# Mutating a minibinder against a HAD family hydrolase

The target, a HAD family hydrolase from Desulfurococcaceae: MPARVKGVIFDLDGTLVDSVDLHVSTWVEAGRVFGVEVDPKKVRGFVGMSAEDIAKTLVKDEGLALRLARFKRKLYLSRVNEVKLYSEVPEVLSRLKFECKVSVGVASSTNVETIEAVLNAVGIRNYVDVVVGSDIVGKGKPDPETFVLAIKKLNLTFSEAVVVGDTEYDVLPAKEIGSIAVLVCRGTCKNTRVAPDYVVYDLRELFNIIEC

The starting binder, 63 residues long: MIDLRFKSPFAFIDFVKEKSEKSKLSPEERQEMGVQALDVLEEANPSPEQFEKVVKILLKYLS

Predicted structure:
Amino acid sequence: MPARVKGVIFDLDGTLVDSVDLHVSTWVEAGRVFGVEVDPKKVRGFVGMSAEDIAKTLVKDEGLALRLARFKRKLYLSRVNEVKLYSEVPEVLSRLKFECKVSVGVASSTNVETIEAVLNAVGIRNYVDVVVGSDIVGKGKPDPETFVLAIKKLNLTFSEAVVVGDTEYDVLPAKEIGSIAVLVCRGTCKNTRVAPDYVVYDLRELFNIIEC
Amino acid sequence: MIDLRFKSPFAFIDFVKEKSEKSKLSPEERQEMGVQALDVLEEANPSPEQFEKVVKILLKYLS
């Protein structure tokens, strides 16, 4: 029997929210406070990794890297009201929840506190059934653990879940666990080592994949 | 400068201003300044607006 889609797990940054510029600017500012030189072009390429992993590319000493990451997260959180949704997101989430009756999860390389603050600030928290951040898993993306935990919290099988993200950090683990992998292209499509099952340019195209 | 007993984030800002005006900070001193900023701000538990304001003032002196 064909598996029916019962849940959608979204990445946050670059997928639901247009936030990469804010991440880059808060890295640059945090670096200036710590006397750490941050190349904004290089850091932009790392958005999708955890703050701890990004900080380790900037600073050799792990203890200092973890403090830099913690400062950057607090700085980002202090500016969370600057975060904006992609325009179709409220419509898509509303339709998923109330028309399709599918579960909605968010799995991100940032910590749970930041995910919650962003979802509340942009007004979409009420559509989201589960939140998984980097602080409640042992291994971050591209390890599948964040998606595995989100799918488990929704009481779904992997084949019942669609994973939606904008980078290889989402596509690779989704393919690994046997979930449907959707790459959303916000402007240009980012390269992935493994082909996604679907490519969309607007999240409303999910309704060509998910039968309600 | 390992004494972290600042009364407030603004006392820390005054310290940073004075220190940066009197001498160049070594790479190690700049990194310790970042750790101190984190510790002072976490202790004060400021609002988001207050946090951002303190950071912008610090960046004025640490540029």

The site was mostly helical. Target Val33, Phe34, Leu64, Phe71 and Leu75 offered nonpolar surface, among the basic Arg32, Arg67, Arg70, Lys74 and Arg79. The binder met it with helices 2 and 3.

Every structure, and every gain, loss or tie, was computed rather than measured. Each candidate carried two binder mutations and was compared with the parent, the best design so far.

## Candidate 1

Glu42 was changed to Ser and Leu59 to Tyr. Glu42 had formed salt bridges with target Arg70 and Lys74, while Leu59 lay against target Glu29, Arg32 and Val33. Relative to the parent, the candidate was predicted to bind far worse. No reliable pose emerged, but lost charge pairing or crowding by the tyrosine could have been responsible.

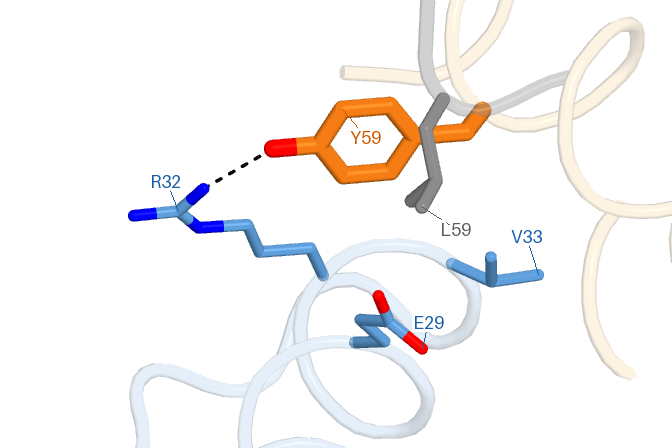
Leu59 to Tyr beside target Glu29, Arg32 and Val33, with the old side chain gray, the new one orange and target residues blue. These views use one predicted model apiece and draw its polar contacts as dashes; the text follows the consensus of the predictions, so the two can differ.

## Candidate 2

Gln31, which touched target Leu64, became Gly, and Val35, which touched target Arg67, became Trp. The pair seemed to hurt predicted binding severely. The binder could not be placed with confidence. Glycine may have loosened helix 2, or tryptophan may have been too bulky.

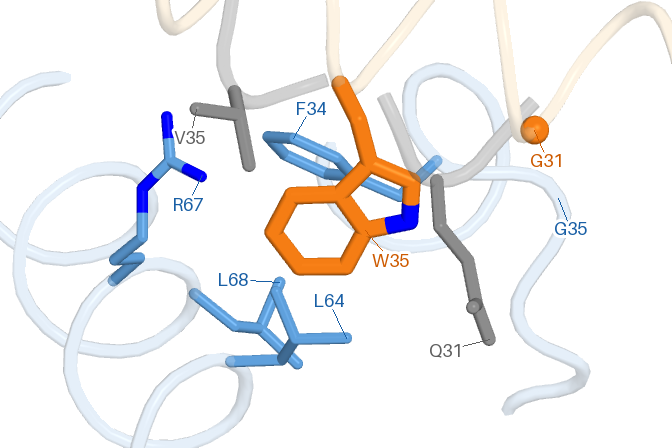
Gln31 to Gly and Val35 to Trp near target Phe34, Leu64 and Arg67.

## Candidate 3

Phe51 was mutated to Met and Leu59 to Gln. Phe51 had rested on target Phe71, Lys74, Leu75 and Ser78, and Leu59 on the patch around target Val33. These mutations greatly destabilized the modelled complex. Met51 lost target Phe71, and Gln59 lost target Val33 despite hydrogen-bonding to the target's Glu29 backbone. Thinner nonpolar packing was a plausible cause.

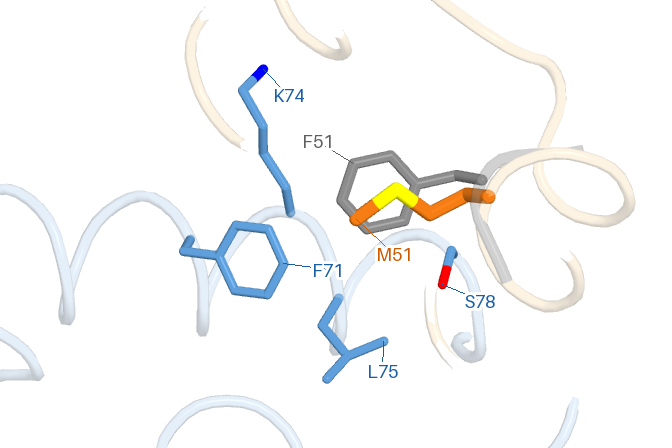
Phe51 to Met with target Phe71, Lys74, Leu75 and Ser78.

## Candidate 4

Arg30 became Tyr and Glu52 became Gln. Arg30 had hydrogen-bonded to the backbone of target Arg32, and Glu52 had paired with target Arg79. The computed verdict was detrimental. Tyr30 kept a contact with target Gly35 but lost the hydrogen bond, while Gln52 traded its salt bridge for a hydrogen bond to the target's Ser78 backbone. Either loss could have mattered.

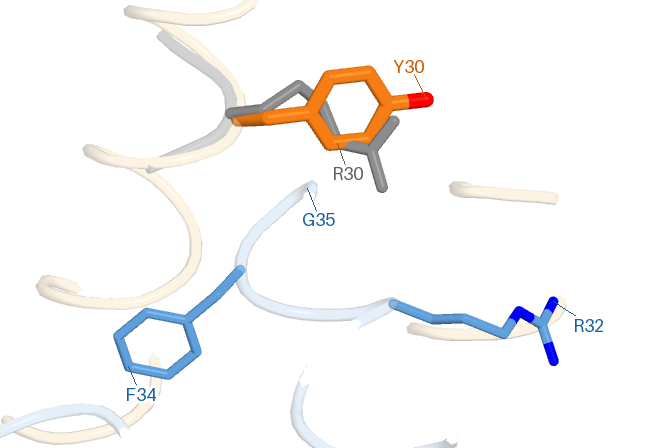
Arg30 to Tyr with target Arg32, Phe34 and Gly35.

## Candidate 5

Gly34 and Asp39 were both changed to Arg. Gly34 had grazed target Val33 and Phe34, and Asp39 target Arg67. The mutations lowered predicted affinity sharply. Arg34 pressed on target Val33, Arg39 found no stable partner, and the binder shifted, losing contacts at Arg30 and Gln31. Probably there was little room at position 34, or the added positive charge suited this basic site poorly.

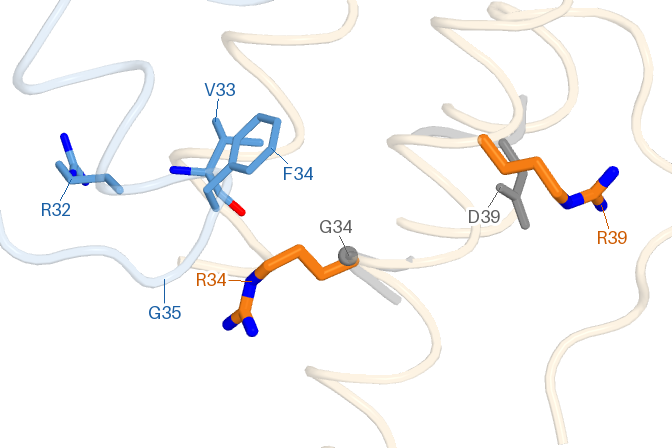
Gly34 to Arg and Asp39 to Arg, with target Arg32 to Gly35 and the old binder superimposed on the new pose.

## Candidate 6

Asp14, which had no lasting target contact, became Leu, and Phe51, beside target Phe71 and Leu75, again became Met. With these mutations, binding was expected to be comparable, and the parent was retained. Met51 lost target Phe71 but kept Lys74, Leu75 and Ser78. Unless Leu14 compensated, methionine was tolerated, which pointed to Gln59 as the main problem in candidate 3.

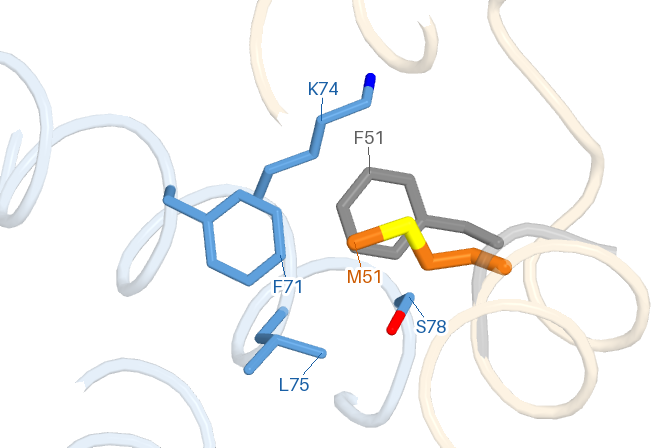
Phe51 to Met beside target Phe71, Lys74, Leu75 and Ser78.

## Candidate 7

Ala37, marginally in contact with target Val33 and Phe71, became Gly. Phe51, on the target's Phe71 to Ser78 stretch, became Ile. Prediction placed this candidate far below the parent, and its pose was uncertain. Glycine may have weakened the helix, or branched isoleucine may have fitted where flexible methionine had less trouble only with strain.

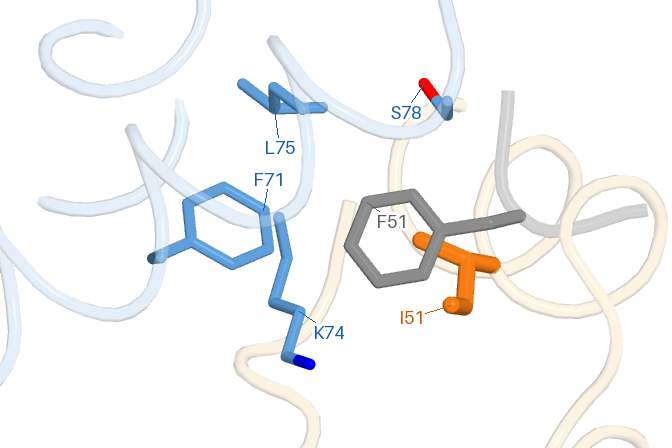
Phe51 to Ile with target Phe71, Lys74, Leu75 and Ser78.

## Candidate 8

Gln31 and Leu38 both became Met. Gln31 had touched target Leu64, and Leu38 had sat among target Arg67, Arg70, Phe71 and Lys74. The pair appeared to hurt modelled binding. Met31 kept its contact, but Met38 lost target Arg67, suggesting that leucine's shape filled this space better.

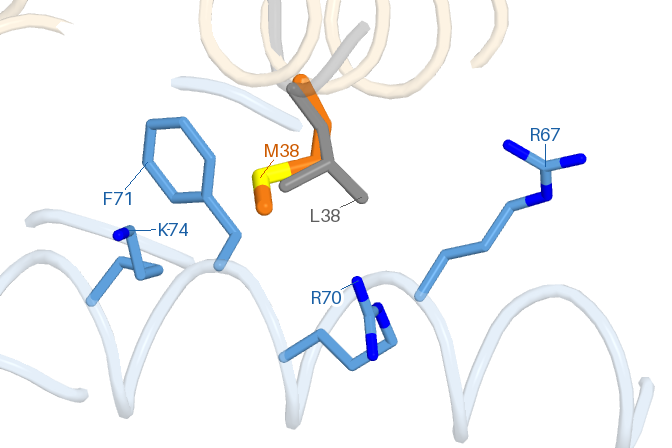
Leu38 to Met among target Arg67, Arg70, Phe71 and Lys74.

## Candidate 9

Arg30 was changed to Gln and Glu42 to Phe. They had bonded, respectively, to the target's Arg32 backbone and to its Arg70 and Lys74 side chains. The predicted complex was strongly destabilized. Gln30 preserved the hydrogen bond, whereas Phe42 merely leaned on target Arg70. Losing both salt bridges was the likelier cause, consistent with candidate 1.

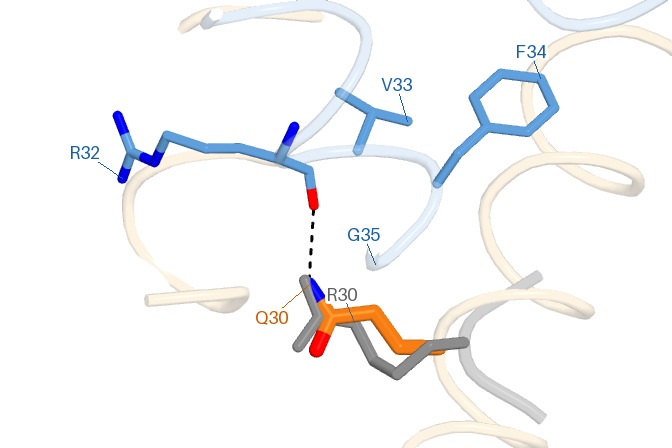
Arg30 to Gln with target Arg32, Val33, Phe34 and Gly35.

## Candidate 10

Ile2, in a loop, became Lys, and Ile13, in helix 1, became Leu. Neither had held a steady target contact. The calculation judged the pair beneficial, and this candidate became the parent. Both positions remained off the interface, although binder Leu58 now reached target Val33 and binder Leu59 lost a backbone hydrogen bond to target Arg32. The contacts did not clearly explain the gain.

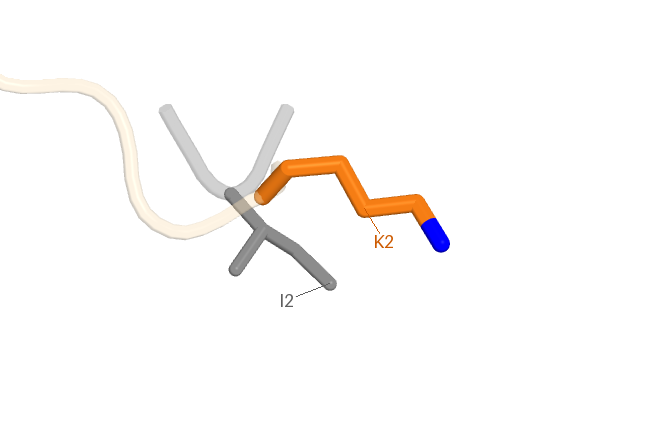
Ile2 to Lys, with no target residue near enough to draw.

## Candidate 11

Leu41, which lay on target Phe71, became Ile. Glu52, paired with target Arg79 but near the like-charged target Glu82, became Leu. Predicted affinity was essentially unchanged, and neither mutation was kept. Ile41 touched target Lys74 instead, while Leu52 packed against target Ser78 and Arg79. New packing and relief from repulsion may have offset the lost salt bridge.

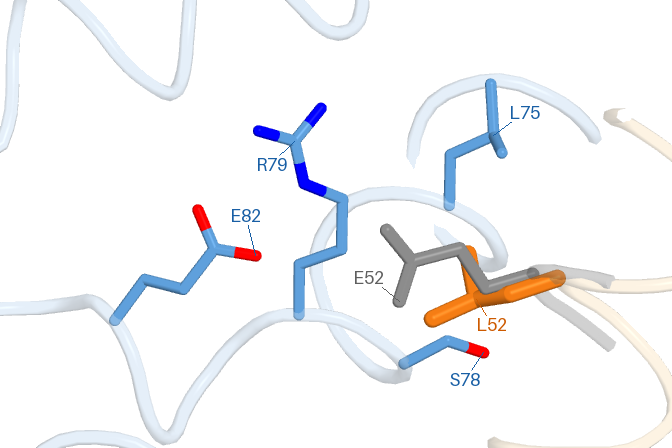
Glu52 to Leu with target Leu75, Ser78, Arg79 and Glu82.

## Candidate 12

Ala37 became Met and Leu38 became Glu. Ala37 had only brushed the target, while Leu38 had nestled between target Phe71 and its basic neighbors. Binding was expected to be much poorer, and no dependable pose was found. Burying a carboxylate against an aromatic ring was probably costly even with positive charges nearby, though Met37 may also have crowded the interface.

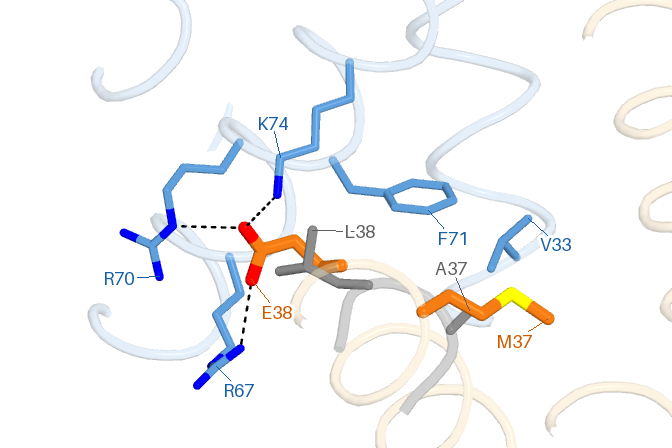
Ala37 to Met and Leu38 to Glu with target Val33, Arg67, Arg70, Phe71 and Lys74.

## Candidate 13

Pro27, without a regular target contact, became Lys, and Glu52, the partner of target Arg79, became Val. The candidate was predicted to bind better than the parent and replaced it. Lys27 just reached target Gly35, and Val52 packed on target Ser78 and Arg79. Removing an acid near target Glu82 may have helped, but leucine had done so too without a net gain. Valine's smaller size or the change at position 27 could have made the difference.

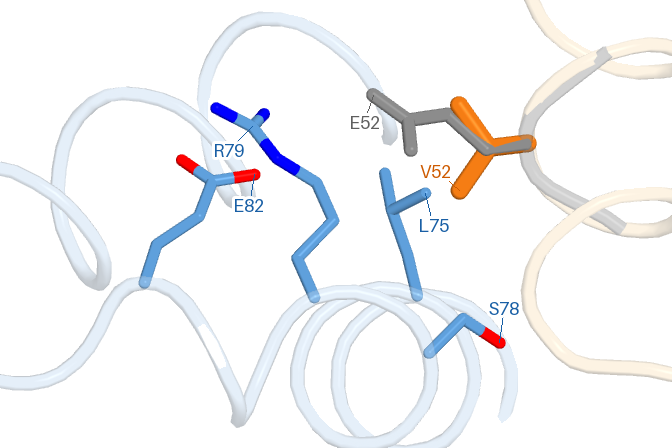
Glu52 to Val with target Leu75, Ser78, Arg79 and Glu82.

## Candidate 14

Gln31 became Leu and Phe51 became Glu. In this parent, Gln31 touched target Leu64 and shared a backbone hydrogen bond with target Phe34, while Phe51 covered target Lys74, Leu75 and Ser78. The pair seemed to damage computed binding badly. Leu31 packed on both its partners but lost the hydrogen bond. Glu51 gained a salt bridge to target Lys74 while abandoning Leu75 and Ser78, probably a poor exchange.

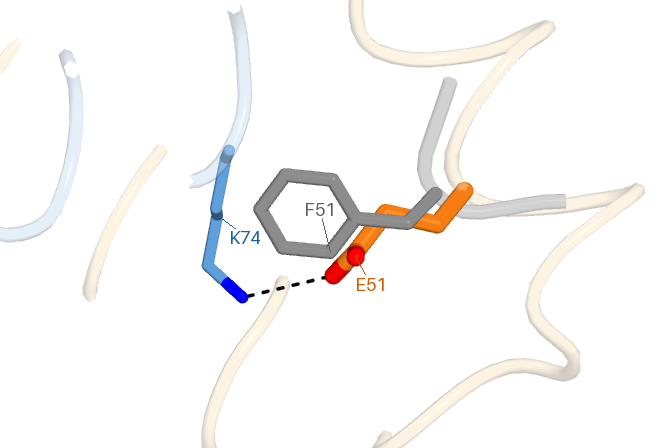
Phe51 to Glu with target Lys74, the old binder superimposed on the new pose.

## Candidate 15

Gln31, against target Phe34 and Leu64, became Lys. Leu59, against target Glu29, Arg32 and Val33, became Val. The modelled complex was far less stable. Lys31 scarcely met the target, and Val59 reached only target Arg32. Both ends of this patch had apparently loosened.

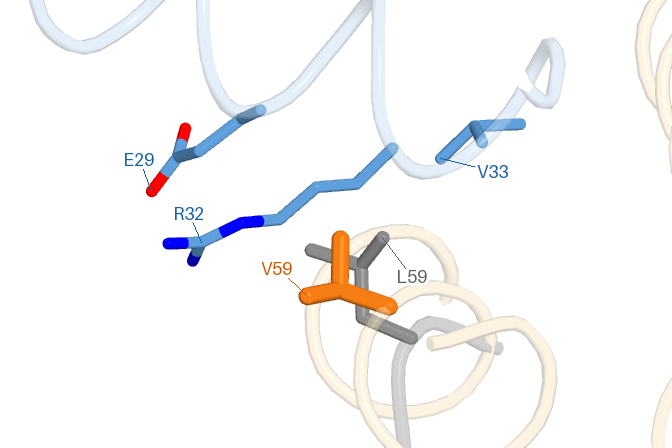
Leu59 to Val with target Glu29, Arg32 and Val33.

## Candidate 16

Leu41 was shortened to Val and Leu59 to Ala. They had contacted target Phe71 and the patch around target Val33, respectively. The predicted effect was strongly detrimental. Val41 only skimmed target Lys74, and Ala59 retained only target Arg32. Both side chains were probably too short to reach their nonpolar partners.

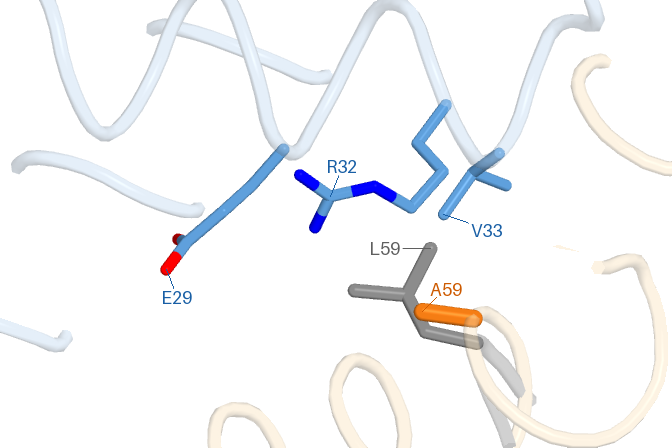
Leu59 to Ala with target Glu29, Arg32 and Val33.

## What the target wants

Candidate 13 was the best design, with a confidently modelled interface and far better predicted binding than the start. It carried Ile2 to Lys, Ile13 to Leu, Pro27 to Lys and Glu52 to Val.

Its sequence: MKDLRFKSPFAFLDFVKEKSEKSKLSKEERQEMGVQALDVLEEANPSPEQFVKVVKILLKYLS

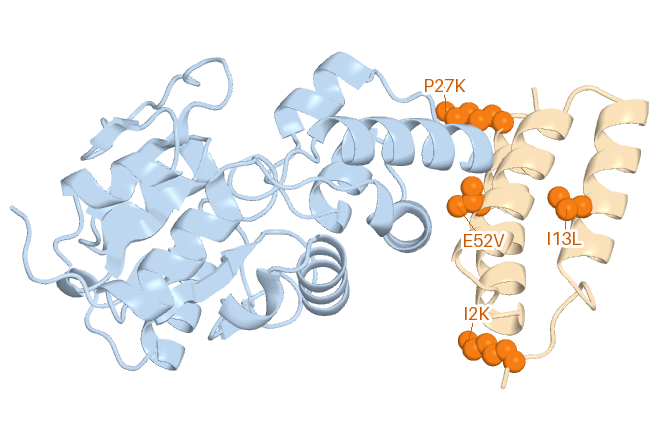
The final complex, with the target pale blue, the binder pale orange and the mutated side chains as orange spheres.

Because mutations came in pairs, individual preferences remained inferences. The predictions favored a nonpolar center: binder Leu38, Leu41 and Val55 on target Phe71, with Phe or possibly Met at binder position 51 over target Leu75. They favored leucine at binder position 59, beside target Val33, since every candidate that replaced it fared much worse.

At the edges, the models favored binder Glu42 between target Arg70 and Lys74, and retention of the hydrogen bonds from binder Arg30 and Gln31 to the target backbone. Binder position 52 needed no salt bridge and accepted a small nonpolar side chain. The changes to avoid were acids at binder positions 38 and 51, shorter side chains at 41 and 59, new glycines in helix 2, and large residues at 34, 35 and 37.